Recognizing the helical surface of an Enterococcus YlbF family regulator

The target, a YlbF family regulator from Enterococcus (possibly one domain of it), presents helices on which leucines, valines and aromatic rings lie among charged and polar groups. A binder must cover the nonpolar patches without stripping water from charges it cannot pair. All structures and effects here come from a prediction model, and real binding may differ.

Target sequence: MIYDEETLYLAQLCENLSRKICGSLIFQQYENTRTKMSQDDTAIAMKANFQKEKEIYEDLSRFGEYVPGIKEQRKALYQKKRQLDLCKTVADFRQAETQLQELLDGVCQQVAQSFSEDVKVNYGNPFFATTKSDCGGNCHAS

Starting binder, 64 residues: MLIKILKKKGFTMAKAVIFVMSSILRKLFGPEFDKDFEDDDGYFSHERIIKRYKKLFKKLEEEQ

Modelled complex:
């Protein structure tokens, strides 16, 4: 394997970023709430009920989106999902999951924006866009 | 620093997102990142987060 200094440094930077996320309170809360939910017999039973209803819905949906009874079955599936999501341990996990997903989305957006800013955005730099009202053209999608 | 090196190596925005986010997800979730979630819809697992980013990666690859 050929190592160059920049490739090794890139791997170290990614590892450091990943370790910071793994050590974050957001990730720790995600893992803690997942563990509590997985030990909750009520949540386990409600998940089993939801999974049964999901299988029924998926079997029916194999015949297409317009098969008779599909709307009623979808309603029943959503009602079971609501019961599961209202369980305390499940709700706590979902909140922590949302926080972790927002953290990861933030990292993803920073990476994407840094590439756009350096290549094409230099002529319509976001700094200039925020001081101008010119983004109105893009907002309308004409 | 990370972005500068990726650009110097010729990464597109799509490849950079996939590389960085894959590295993070593998660290957070380990072997489960590559797992098929056929038996679980993700209510008690990492599936929802993993599927979200795998779907994004597939879209990014198609737009290259």
């Amino acid at each position: 394997m050929i190592y160059d200094e920049e490739t090794l440094y890139l791997a170290q930077l990614c590892e450091n970023l990943s370790r910071k996320i793994c050590g974050s309170l957001i990730f720790q809360q995600y893992e803690n709430t997942r563990t509590k939910m997985s030990q909750d017999d009520t949540a386990i039973a409600m998940k089993a009920n939801f999974q049964k209803e999901k299988e029924i819905y998926e079997d029916l949906s194999r015949f297409g989106e317009y098969v008779p009874g599909i709307k009623e079955q979808r309603k029943a599936l959503y009602q079971k999902k609501r019961q599961l999501d209202l369980c305390k341990t499940v709700a706590d996990f979902r909140q922590a999951e949302t926080q972790l997903q927002e953290l990861l989305d933030g990292v993803c957006q920073q990476v994407a924006q840094s590439f756009s800013e350096d290549v094409k955005v230099n002529y319509g730099n976001p700094f200039f866009a925020t001081t101008k009202s010119d983004c109105g053209g893009n907002c309308h999608a004409s | 620093m990370l972005i500068k090196i990726l650009k110097k190596k010729g990464f597109t925005m799509a490849k950079a997102v996939i590389f960085v986010m894959s590295s993070i997800l593998r660290k957070l979730f380990g072997p489960e990142f590559d797992k098929d979630f056929e038996d679980d819809d993700g209510y008690f697992s990492h599936e929802r987060i993993i599927k979200r980013y795998k779907k994004l990666f597939k879209k990014l690859e198609e737009e290259q």

The binder has a leading loop and two helices joined by another loop. Each variant is built on and compared with the reference, the best design so far. Target residues are labelled as such; all others are the binder's.

1. Computed for L6M with M21V: essentially unaltered binding. In the leading loop, methionine keeps leucine's contacts with target L10 and F115. In the first helix, M21 reaches target L104, V107 and C108, whereas the shorter valine reaches only C108. New contacts nearby, such as V17 with target C108, may compensate. The starting design remains the reference.

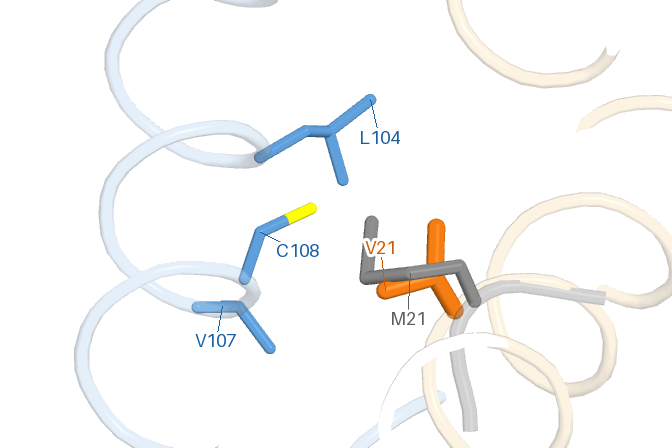
M21V beside target L104, V107 and C108, with the old side chain gray, the new one orange and target residues blue. The close-ups each come from a single predicted structure, whose polar contacts are dashed; the description keeps to bonds found in a majority of the models.

2. What I5L and F19Y do together is boost predicted binding. Loop residue 5 keeps target Y9 and L10 and adds E6, while the first-helix ring at 19 still rests against target L10 and C14. F11 also gains target L10. Better nonpolar fit is plausible, but neither swap can be credited alone. Both enter the reference.

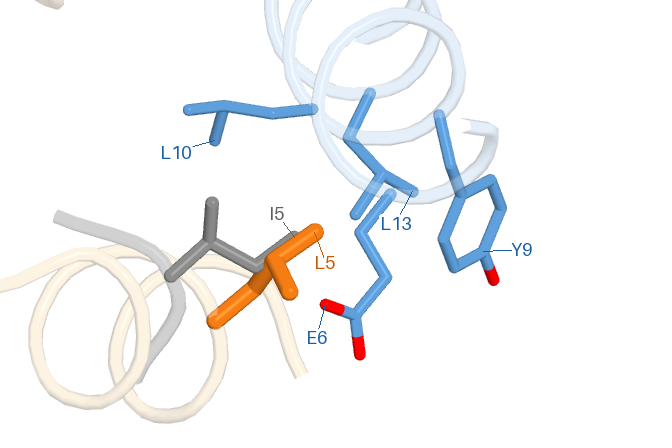
I5L with target E6, Y9, L10 and L13.

3. I49S with R52F is evaluated in the model, and the call is unfavorable. In the second helix, I49 lies against target Y30, E97 and L100; serine trades these for a hydrogen bond to target Q101. Phenylalanine only grazes target Q101 and D105, forfeiting arginine's salt bridge to the latter. Either loss could matter, and the reference stands.

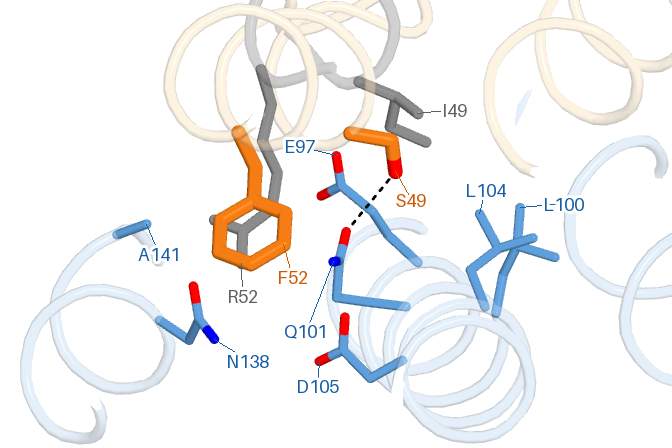
I49S and R52F near target E97, L100, Q101 and D105.

4. Predicted binding after L6K and S23R is stronger. K6 leaves target L10 and only brushes F115. In the first helix, R23 lies against target C14, replacing a backbone hydrogen bond to target S18. The binder shifts: its leading residues lose contacts, while V20, F29 and Y43 gain target C14, L100 and F50, respectively. This reseating may explain the gain. Both swaps are carried forward.

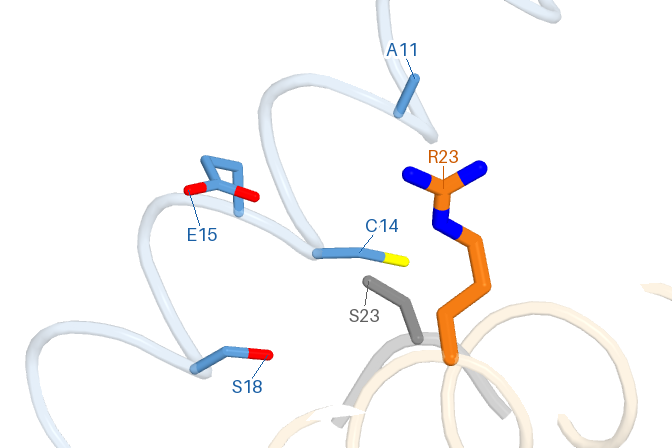
S23R with target A11, C14, E15 and S18.

5. The computed result for L5I with R23S is about the same binding. Neither side chain at 5 holds a steady contact, and serine touches target C14 as arginine does. The previous gain therefore seems not to require arginine. The reference is kept.

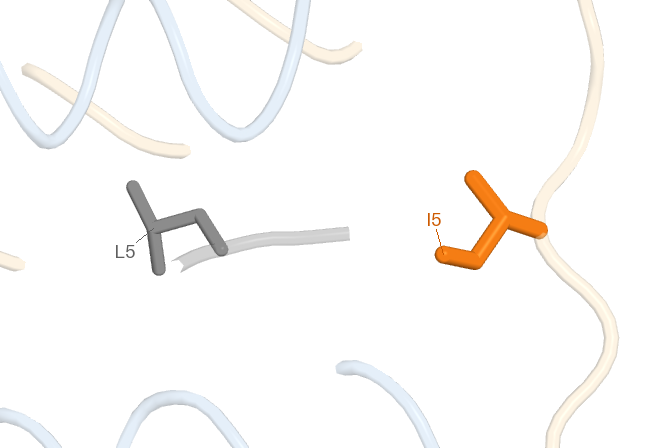
L5I, with the old binder laid onto the new pose and no target residue close enough to draw.

6. K15S and F44G basically leave predicted binding as it was. First-helix position 15 has no steady partner either way. In the connecting loop, glycine gives up the ring's contacts with target M37, S38, A43, I44 and K47, and makes a backbone hydrogen bond to target R34. New salt bridges from D39 and D41 to target K54 may offset the loss. Neither swap is retained.

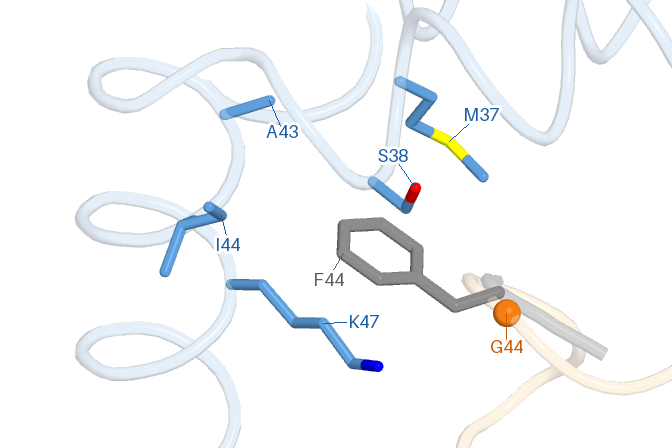
F44G with target M37, S38, A43, I44 and K47.

7. For K9V with E63Q, the computed call is strongly unfavorable. The model no longer places the binder with confidence. Neither K9 in the leading loop nor E63 at the end of the second helix has a steady partner in the reference, so contacts do not explain the result. The pair is dropped.

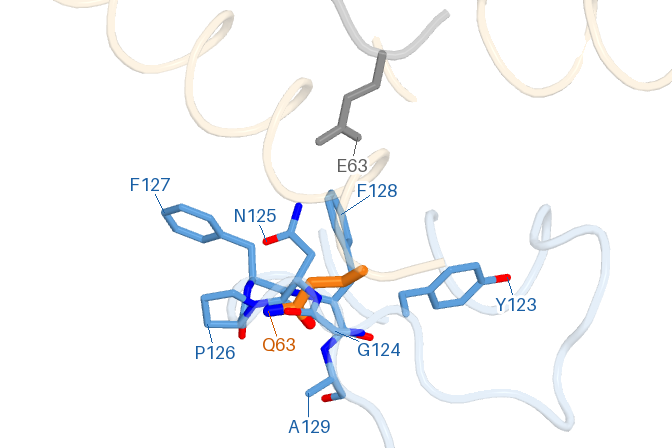
E63Q, laid onto the earlier design's pose, near target residues Y123 to A129.

8. Modelled binding after I49R and Y53W is far weaker. R49 forms a salt bridge with target E97 and a hydrogen bond to Q101, but leaves target Y30 and L100. In the same helix, tryptophan retains target L104 and C108, yet loses tyrosine's hydrogen bonds to target D105 and the L104 backbone. The binder shifts, and the new polar pairings apparently cannot repay these losses. The reference holds.

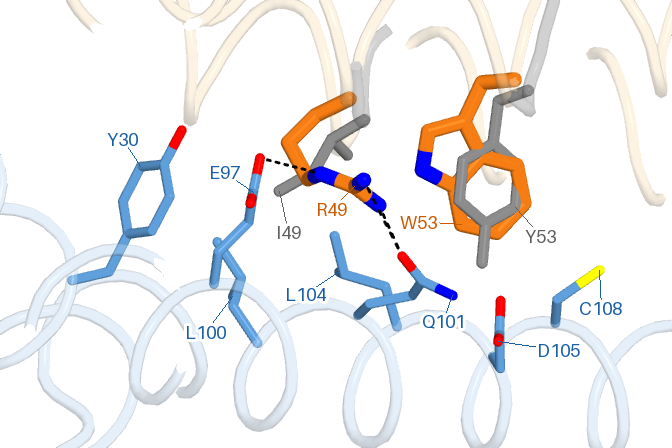
I49R and Y53W with target Y30, E97, L100, Q101, L104, D105 and C108.

9. Computed for H46E with I49S: much weaker binding. In the second helix, H46 hydrogen-bonds to target Y30 and lies against it and R34. Neither replacement holds a steady contact, and the binder moves. Releasing target Y30 from both residues at once is a likely cause. Both swaps are discarded.

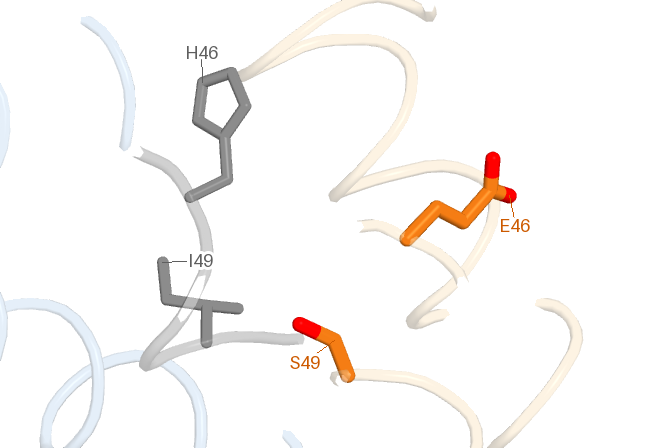
H46E and I49S, with the old binder laid onto the new pose and no target residue close enough to draw.

10. What I24D and L56M do is sharply reduce predicted binding. No dependable arrangement emerges. In the reference, first-helix I24 meets target L17 and second-helix L56 meets target F127. Placing a carboxylate against leucine is probably the costlier change, though it is not tested alone. The reference is unchanged.

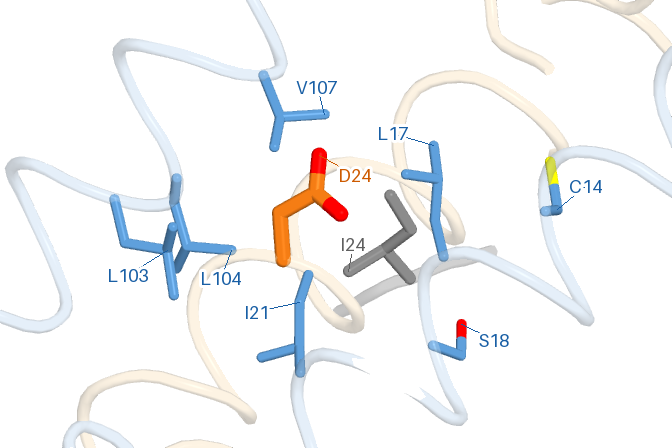
I24D, laid onto the earlier design's pose, near target C14, L17, I21 and V107.

11. L5M with V20E draws a strongly unfavorable prediction. The binder's placement becomes uncertain. L5 has no steady partner to lose, but V20 in the first helix covers target C14 and V111. Glutamate there would presumably shed water without finding a countercharge. Neither swap is kept.

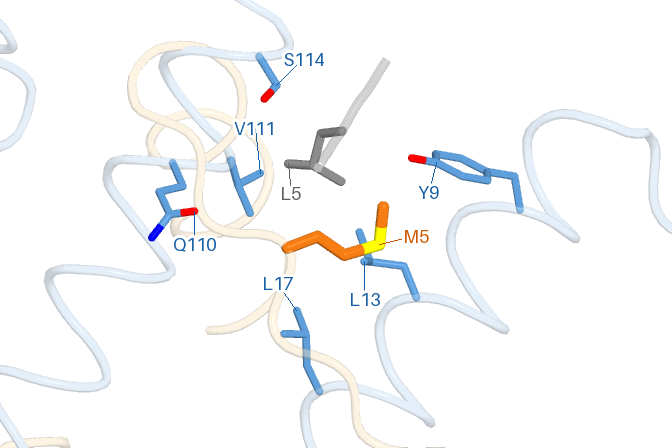
L5M, laid onto the earlier design's pose, near target Y9, L13, V111 and S114.

12. Expected binding after L5I and Y19F is about the same. Unlike L5, I5 here reaches target L13, V111, S114 and F115. F19 keeps target L10 and C14 and adds T7 and A11, while Y43 loses its hydrogen bond to target K81. The hydroxyl at 19 appears dispensable, and the added contacts bring no clear gain. The reference stays.

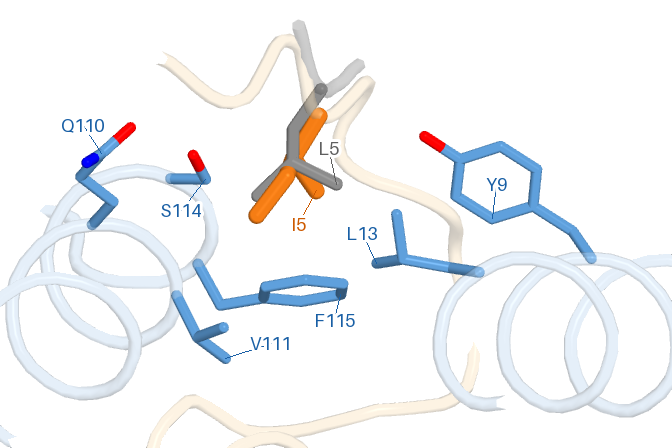
L5I with target L13, V111, S114 and F115.

13. Computed for L28Y with H46A: far weaker binding. The model finds no reliable placement. First-helix L28 fits against target I21, F27 and L104, where tyrosine may be too bulky, and alanine cannot supply histidine's hydrogen bond to target Y30. The two effects cannot be separated, and the variant is set aside.

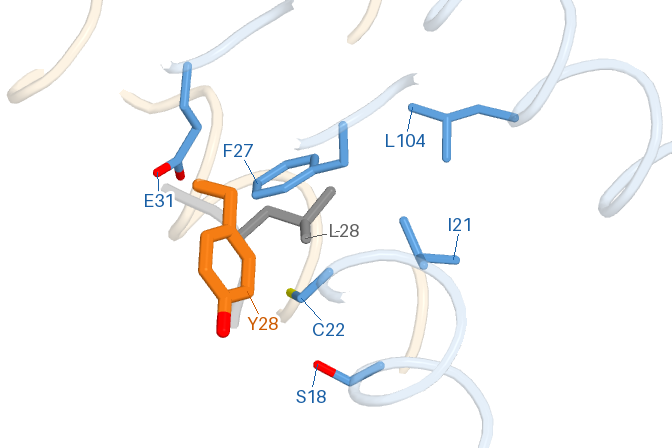
L28Y with target I21, C22, F27 and L104.

14. L5W and L60V together reduce predicted binding. Both positions gain a partner: W5 meets target E6, and V60, late in the second helix, meets target F127. However, the binder shifts, F11 loses target L10 and F115, and Y19 loses target C14. The peripheral gains seem a poor exchange, and the reference is retained.

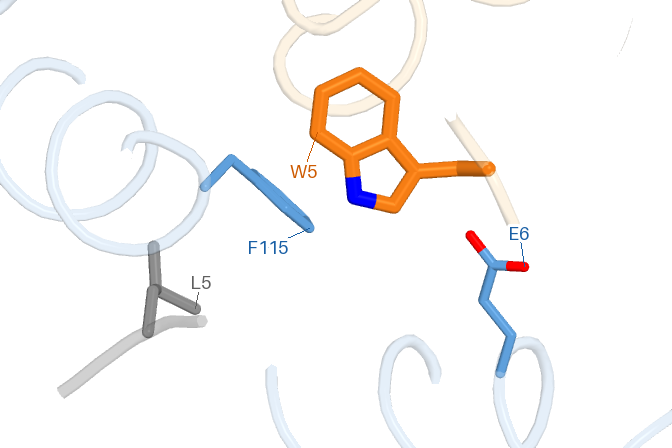
L5W with target E6 and F115, the old binder laid onto the new pose.

15. On I49A with L60K, the model's call is strongly unfavorable. Alanine loses isoleucine's hold on target Y30, E97 and L100, while position 60 has no steady partner before or after. The binder shifts, and L28 leaves target L104. Lost nonpolar bulk at 49 is the likelier cause, consistent with the other swaps there. The pair is not adopted.

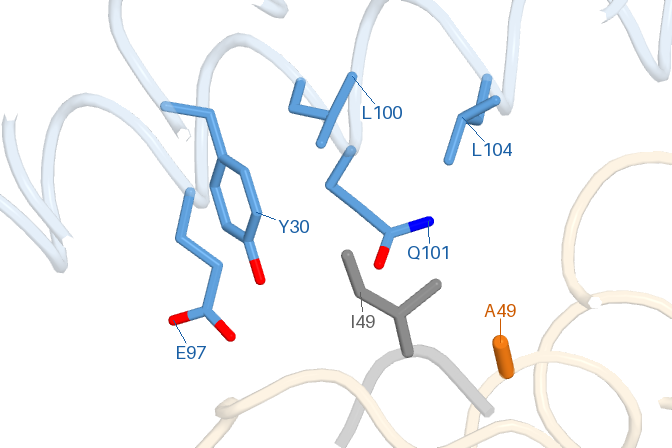
I49A with target Y30, E97, L100, Q101 and L104.

16. Predicted binding after I24V and E32R is weaker. The smaller valine still touches target L17. In the connecting loop, E32 only skims target R34; arginine forms a salt bridge with target E31 but brings its positive charge near R34. Y43 also loses its hydrogen bond to target K81. Repulsion or looser packing may be responsible, and the reference stands.

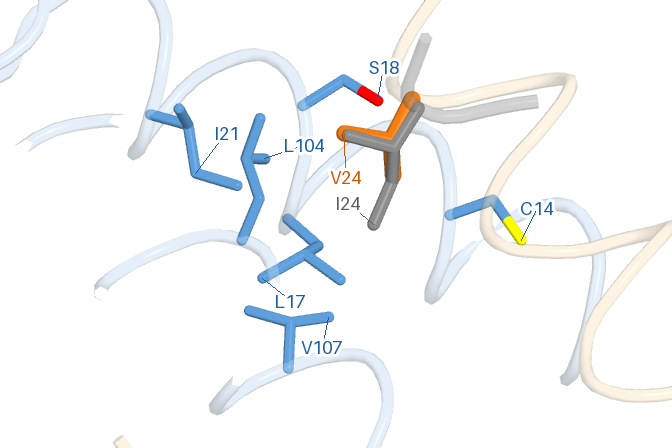
I24V with target C14, L17, I21 and V107.

The best design overall is variant 4, which carries I5L, L6K, F19Y and S23R. It is predicted to bind better than the start, with a confidently modelled interface.

Final sequence: MLIKLKKKKGFTMAKAVIYVMSRILRKLFGPEFDKDFEDDDGYFSHERIIKRYKKLFKKLEEEQ

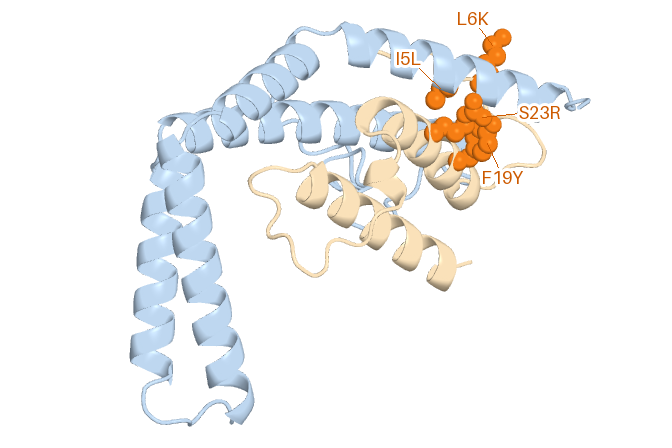
The final complex, with the target pale blue, the binder pale orange and side chains that differ from the start as orange spheres.

Because every swap comes paired, preferences at single positions remain inferences. Along the first helix, the predictions favor nonpolar side chains: V20 against target C14 and V111, I24 against target L17, and L28 against target I21, F27 and L104. Either aromatic ring tried at 19 serves against target L10 and C14, with F11 covering target L10 and F115 nearby.

Along the second helix, they favor a branched nonpolar residue at 49, against target Y30 and L100, flanked by matched polar groups: H46 hydrogen-bonded to target Y30, and R52 and Y53 paired with target D105. In the connecting loop, Y43 spans target F50, K81, L84 and D85, although its role is not tested by a swap. Positions 15, 21, 23 and 44 appear more forgiving.

The predictions argue against acids at 20 or 24, small or charged residues at 49, a bulky ring at 28, removal of H46, and positive charge beside target R34. They also caution that a new contact need not help, and that residues without steady contacts, such as K9 and E63, are not necessarily free to change.